The target was the putative ubiquitin thioesterase otu1 from Schizosaccharomyces pombe.

Target sequence: MSSLRLRLKYENQSAVETVEANATVGSFLDLVAAKFSLPRNSIALKFGFPPQDIPLVNSDVPLSTLVSSGQQILVLKNAATSFSTNEPAKPPIPNAATKPTFPPQTEISNPPAVSHQSKNTSQDPPYVSTPIGDIALRVMPDDNSCLFRALSKPLGFSPYELREIVANQVLSNPDIYSTAILGKPSIEYASWIRKETSWGGYIELSILSSHFGVEICSVDVKTGRVDSYNPQPATGQRTYIVYSGIHYDLAALAAVLWDTDVDVVLFDASDVTITPYVQQLASLLKNMHYYTDTASFSIRCTICGTGLVGEKDATAHALATGHTQFGEY

Starting nanobody (VHH), numbered sequentially along the chain: DVQLVESGGGLVQPGGSLRLSCAASGFTFSKNDVGWFRQAPGKEREFIGAISFEGLGTFYAVSEKGRFTISRDNSKNTLYLQMNSLRPEDTAVYYCAKDRSTSYEFQSPRAYDYWGQGTLVTVSS

All structures and binding effects described here were computed rather than measured, and they may be mistaken.

The first round made the mutation Arg110Lys in CDR3 of the starting design, which had no reliable pose and so offered no contacts to assign to Arg110. Predicted binding was essentially unchanged, and the starting design remained the baseline. The lysine variant could not be placed with confidence either, so this exchange of one positive side chain for another revealed little.

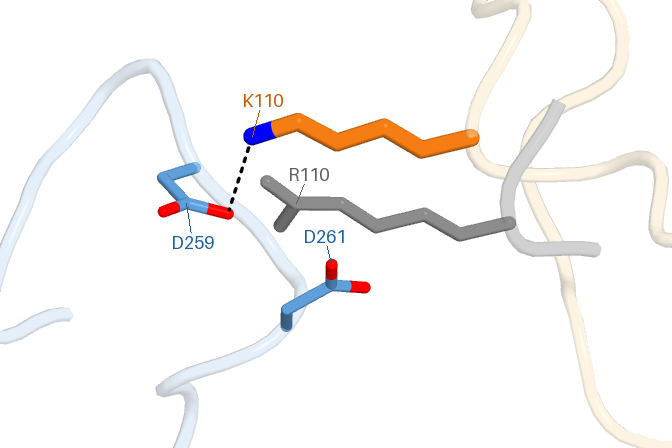
Arg110Lys with target Asp259 and Asp261, showing the old side chain in gray, the new one in orange and target residues in blue. The close-ups each come from a single predicted structure, whose polar contacts are dashed; the discussion ignores those that don't recur across predictions.

Round two tried Gly57Tyr in CDR2, where the glycine likewise had no dependable contacts. Predicted binding was greatly improved, and the variant became the baseline. The nanobody now took a defined pose, with Tyr57 lying against target Asp143, Asn144 and Glu196 and hydrogen bonding to Asn144. A broad ring with a polar tip probably suited these polar loops, supplying a surface that glycine lacked.

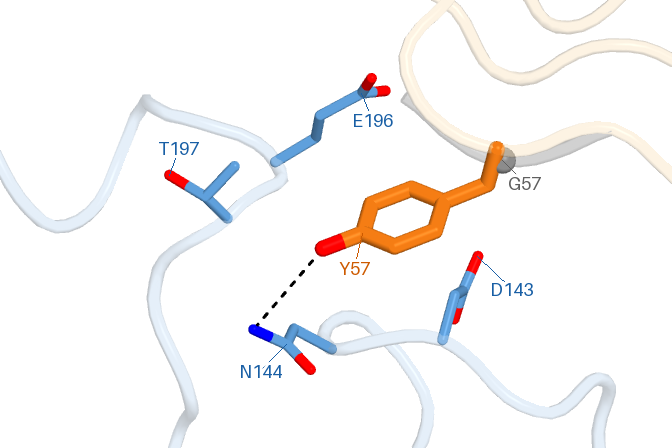
Gly57Tyr with target Asp143, Asn144, Glu196 and Thr197, the old binder overlaid on the new pose.

In round three, Phe106Arg replaced a CDR3 ring that rested on target Pro141 and Arg149. The result was a poorer predicted binder, and Phe106 stayed. No trustworthy pose emerged. Arginine presumably gave up the nonpolar contact with the proline while bringing a positive charge close to the target's own arginine.

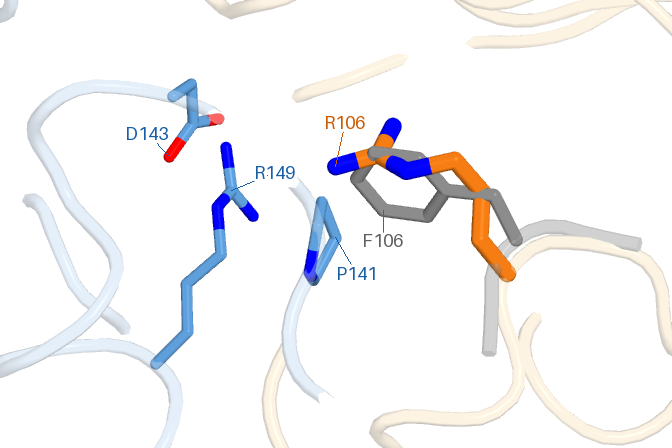
Phe106Arg with target Pro141, Asp143 and Arg149, the old binder overlaid on the new pose.

Round four introduced Phe59Tyr in CDR2, where the phenylalanine touched target Pro141 and Asp143. This improved predicted binding and was carried forward. Tyr59 still lay against Pro141 and now hydrogen bonded to Asp143, while the backbone of binder Ser101 gained a hydrogen bond to target Ser152. The added hydroxyl likely gave the aspartate a polar partner without sacrificing the ring's fit on the proline.

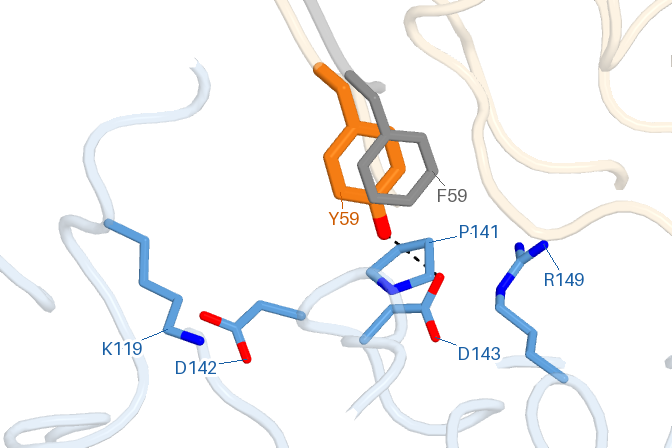
Phe59Tyr with target residues including Pro141, Asp142, Asp143 and Arg149.

Round five tested Ser101Tyr in CDR3. Besides its backbone bond to target Ser152, the serine touched target Ser158. Predicted binding stayed about the same, and the baseline was kept. In a shifted pose, Tyr101 lay along target Gly156, Phe157 and Ser158 and hydrogen bonded to the Gly156 backbone. Several CDR2 contacts were lost, including that of Tyr59 with target Pro141, which may have offset the local gains.

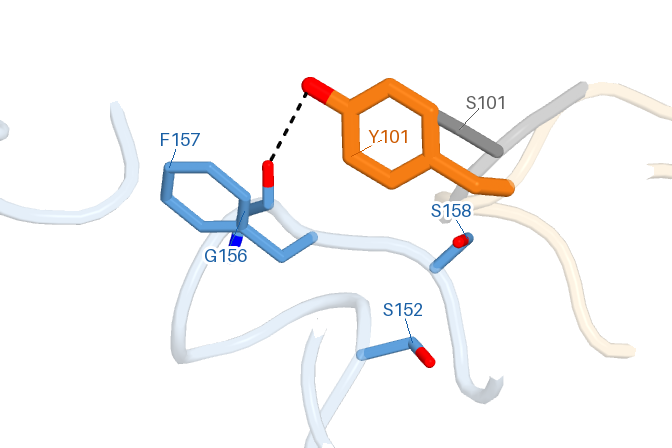
Ser101Tyr with target Ser152, Gly156, Phe157 and Ser158, the old binder overlaid on the new pose.

Ser101Ala, in round six, removed the hydroxyl from the same serine beside target Ser152 and Ser158. It left predicted binding effectively unchanged and was not adopted. Ala101 still touched Ser158 but lacked the bond to Ser152, and the pose moved, bringing the CDR2 region against target Pro103 and Gln105. The serine hydroxyl appeared to be dispensable.

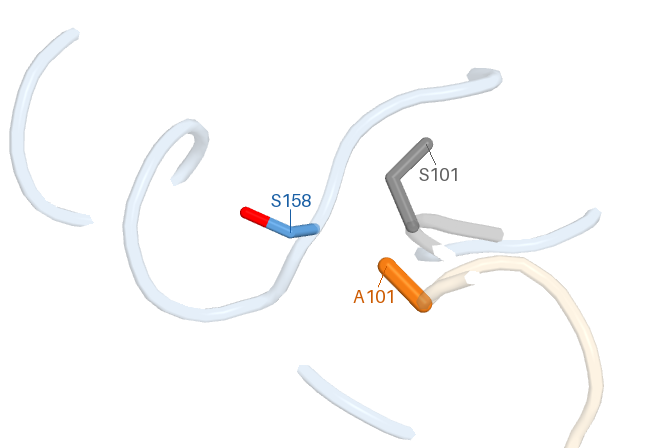
Ser101Ala with target Ser158, the old binder overlaid on the new pose.

Round seven made Gly55Arg at a CDR2 glycine whose backbone hydrogen bonded to target Glu196. Predicted binding was sharply reduced, so the glycine was retained. The variant had no reliable placement on the target. The loop may have needed glycine's backbone freedom, or its small size, to curl around the glutamate.

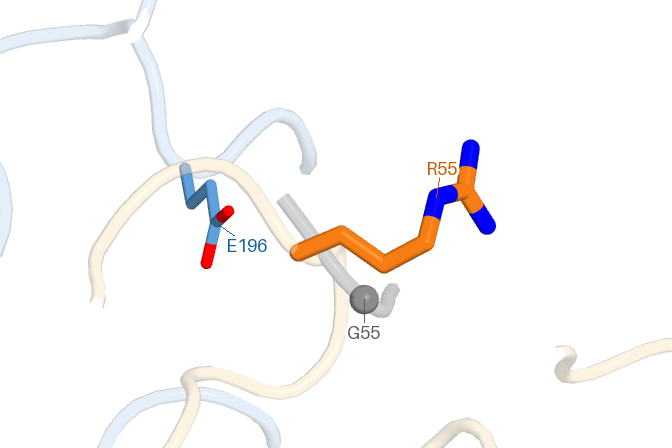
Gly55Arg with target Glu196.

In round eight, Ser101Gly removed the side chain that touched target Ser158, at the position whose backbone bonded to target Ser152. The variant was a better predicted binder and became the baseline. Gly101 kept the backbone bond and gave up the Ser158 contact, while binder Arg110 came to rest against target Asp261. Since neither tyrosine nor alanine had helped, the benefit plausibly came from CDR3 settling more easily with no side chain here.

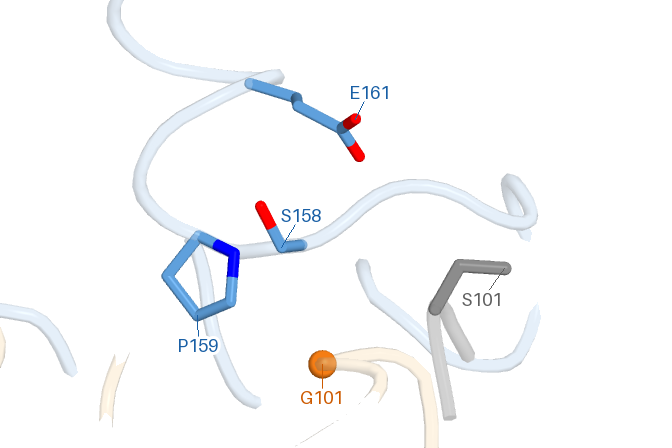
Ser101Gly with target Ser158, Pro159 and Glu161.

Round nine moved one residue along CDR3 with Thr102Gln, where the threonine sat against target Gly156 and Phe157. Predicted binding was reduced, and the mutation was dropped. Gln102 touched Gly156 and hydrogen bonded to its backbone but left Phe157. The pose also shifted, with binder Tyr57 losing its packing against target Asn144 and meeting target Ile303. The compact, branched threonine probably fitted this spot better than a long polar chain.

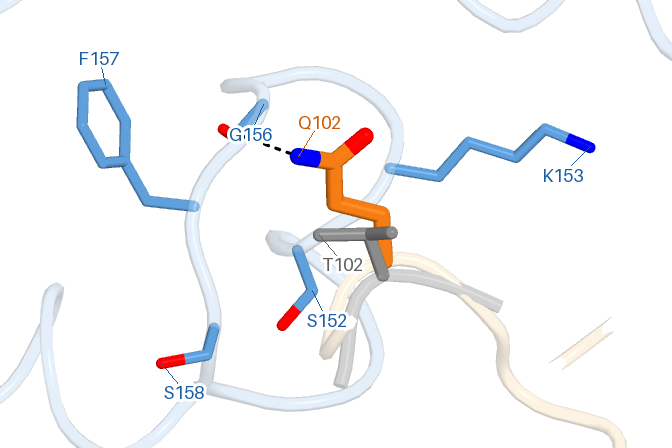
Thr102Gln with target Ser152, Lys153, Gly156, Phe157 and Ser158.

Asp33Thr, in round ten, replaced a CDR1 aspartate that formed a salt bridge with target Arg149. This gave a far poorer predicted binder, and the baseline stood. The pose became uncertain. A neutral threonine could not reproduce the charge pair, which suggested that the salt bridge helped anchor the nanobody.

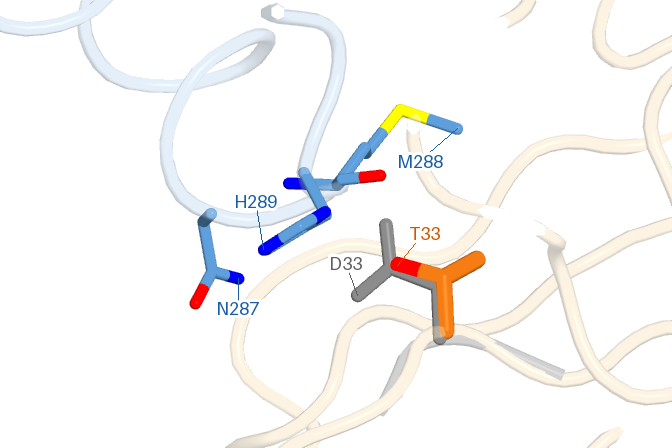
Asp33Thr with target Asn287, Met288 and His289, the old binder overlaid on the new pose.

Round eleven tested Lys31Met in CDR1, where the lysine lay against target Tyr160. The mutation reduced predicted binding and was set aside. Met31 still touched Tyr160, but in a shifted pose binder Gly101, Phe106 and Arg110 lost contacts with target Ser152, Pro141 and Asp261, respectively. New contacts with target Asn110 and Pro111 apparently did not compensate, and nothing at position 31 explained the movement.

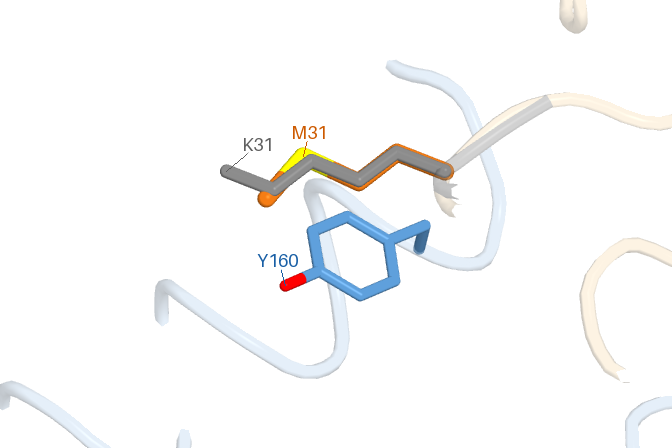
Lys31Met with target Tyr160, the old binder overlaid on the new pose.

Round twelve tried Lys31His at the same lysine on target Tyr160. Predicted binding was improved, and His31 entered the baseline. The histidine kept the packing and added a hydrogen bond to the tyrosine. Its compact polar ring may have matched a partner that is both aromatic and polar better than the flexible lysine or methionine did.

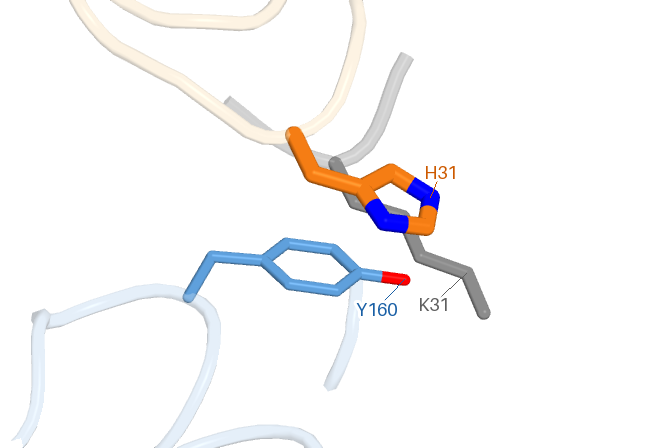
Lys31His with target Tyr160.

Round thirteen combined two mutations, Ser52His/Tyr104Asp. Ser52 in CDR2 hydrogen bonded to target Glu196, while Tyr104 in CDR3 nestled among target Arg138, Met140, Lys153, Leu250 and Thr260 and hydrogen bonded to Asp263. Predicted binding was greatly reduced, and neither was kept. No dependable pose remained. Aspartate could have emptied the tyrosine's pocket and repelled target Asp263, and histidine could have crowded target Glu196, but their effects could not be separated.

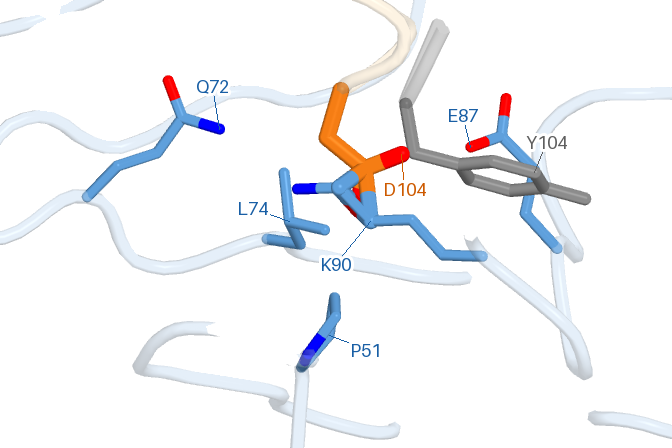
Tyr104Asp with target Pro51, Gln72, Leu74, Glu87 and Lys90, the old binder overlaid on the new pose.

In round fourteen the pair was Leu56Arg/Gln107Arg. Leu56 in CDR2 touched target Glu196 and bonded to it through the backbone, whereas Gln107 in CDR3 had no consistent target contact. The double mutant was a better predicted binder, and both mutations were carried forward. Arg56 preserved the leucine's contacts and also reached target Thr197, while Arg107 found no lasting partner. The pose shifted, and binder Glu54 lost a hydrogen bond to the target Glu196 backbone. Longer reach or added positive charge near acidic target loops may have helped, though neither mutation could be credited alone.

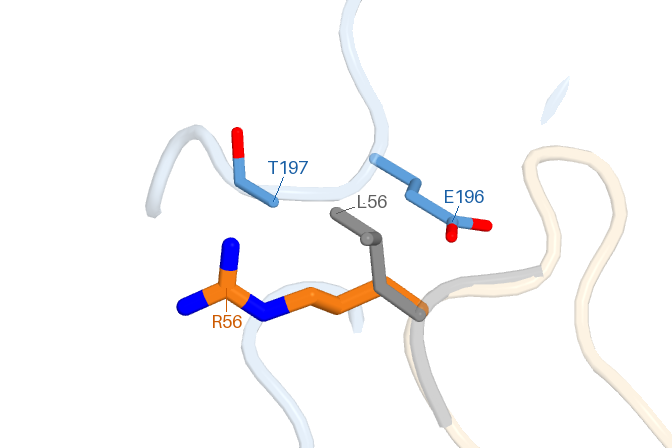
Leu56Arg with target Glu196 and Thr197, the old binder overlaid on the new pose.

Round fifteen made His31Thr/Arg56Leu, changing the histidine bonded to target Tyr160 and the arginine lying on target Glu196 and Thr197. A much poorer predicted binder resulted, and the baseline was retained. Thr31 touched Tyr160 without a hydrogen bond, and Leu56 no longer reached Thr197. Binder Phe53 and Gly101 lost their backbone bonds to target Glu196 and Ser152. These losses seemingly outweighed the restored bond from binder Glu54 and a new salt bridge between binder Arg100 and target Asp261, but each mutation's share was unresolved.

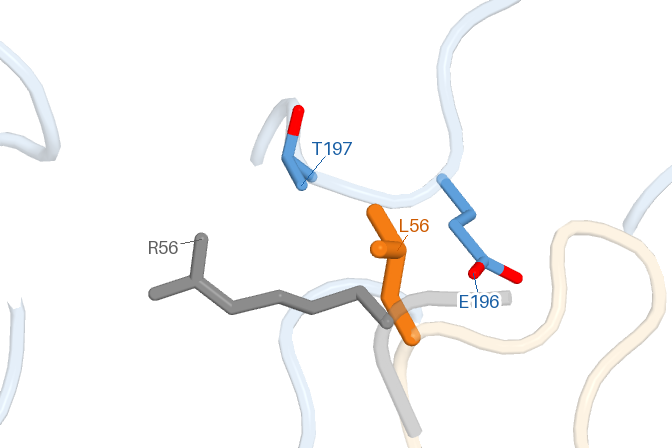
Arg56Leu with target Glu196 and Thr197.

Ser52Asn followed in round sixteen, at the CDR2 serine that hydrogen bonded to target Glu196. Predicted binding was strongly reduced, so Ser52 stayed. Asn52 bonded to target Asp143 and Arg149 instead, and binder Arg110 lost its salt bridge with target Asp261. A small hydroxyl directed at the glutamate was probably worth more than the bonds a larger amide made elsewhere.

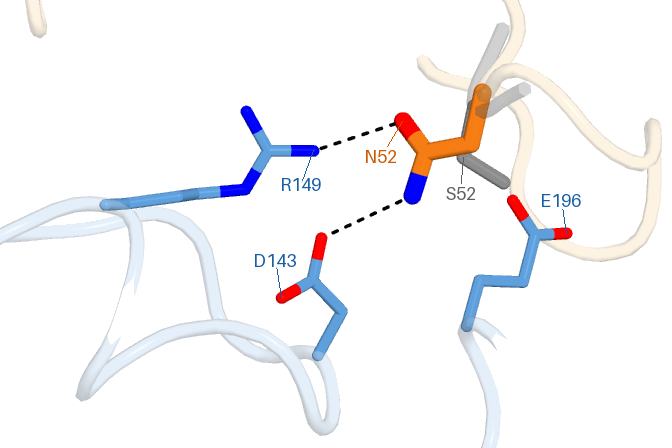
Ser52Asn with target Asp143, Arg149 and Glu196.

Round seventeen tested His31Arg, replacing the ring that lay against target Tyr160 and hydrogen bonded to it. The variant was a poorer predicted binder and was not adopted. Arg31 made both kinds of contact, but the pose shifted, bringing framework Glu44 and Arg45 to target Gln117 and His116 and breaking the salt bridge between binder Arg110 and target Asp259. A hydrogen bond alone thus seemed insufficient, and histidine's shape may have mattered too.

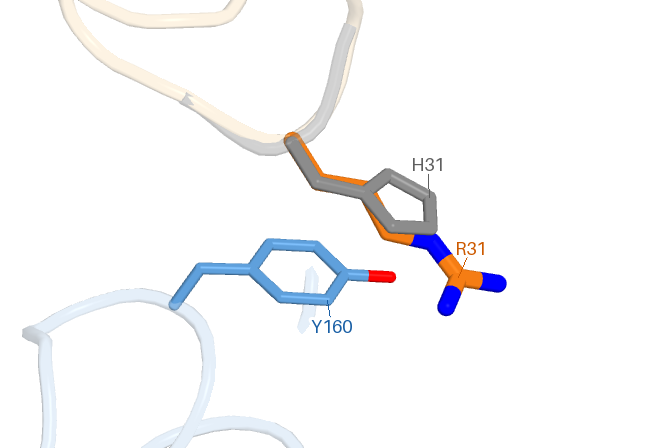
His31Arg with target Tyr160, the old binder overlaid on the new pose.

The best design of the series came from round fourteen and carried Lys31His/Leu56Arg/Gly57Tyr/Phe59Tyr/Ser101Gly/Gln107Arg. It was a far better predicted binder than the start, with a confidently modelled interface.

Final sequence: DVQLVESGGGLVQPGGSLRLSCAASGFTFSHNDVGWFRQAPGKEREFIGAISFEGRYTYYAVSEKGRFTISRDNSKNTLYLQMNSLRPEDTAVYYCAKDRGTSYEFRSPRAYDYWGQGTLVTVSS

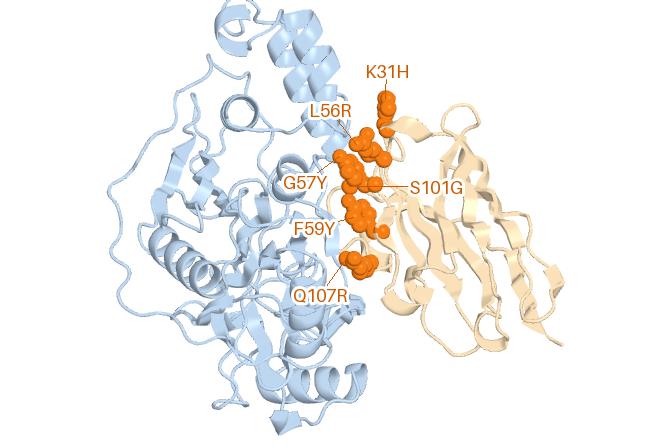
The whole final complex, with the target in pale blue, the binder in pale orange and side chains that differ from the start as orange spheres.

Overall, the predictions favored a CDR2 that wrapped target Glu196, using the small hydroxyl of Ser52 and the backbone from Phe53 to Arg56, with glycine at position 55. They also favored tyrosines at binder positions 57 and 59, which combined ring packing with hydrogen bonds along the target loop from Pro141 to Asn144. In CDR1, the preferred residues were an acidic Asp33 opposite target Arg149 and a compact, polar His31 against target Tyr160.

In CDR3, the favored arrangement had glycine at 101 by target Ser152, a short threonine at 102 on target Gly156 and Phe157, and a nonpolar ring at 106 on target Pro141. Binder Tyr104 filled the pocket around target Met140 and Leu250, and binder Arg110 paired with target Asp259 and Asp261, although neither was tested alone in a defined pose. The arginines at binder positions 56 and 107 were supported only as a pair.

The predictions argued against enlarging binder Ser52 or Gly55, neutralizing Asp33, placing a positive charge at 106, and using long flexible side chains at 31 or 102. An added hydrogen bond tended to improve predicted binding when the surrounding contacts survived, and brought no predicted gain when it displaced them.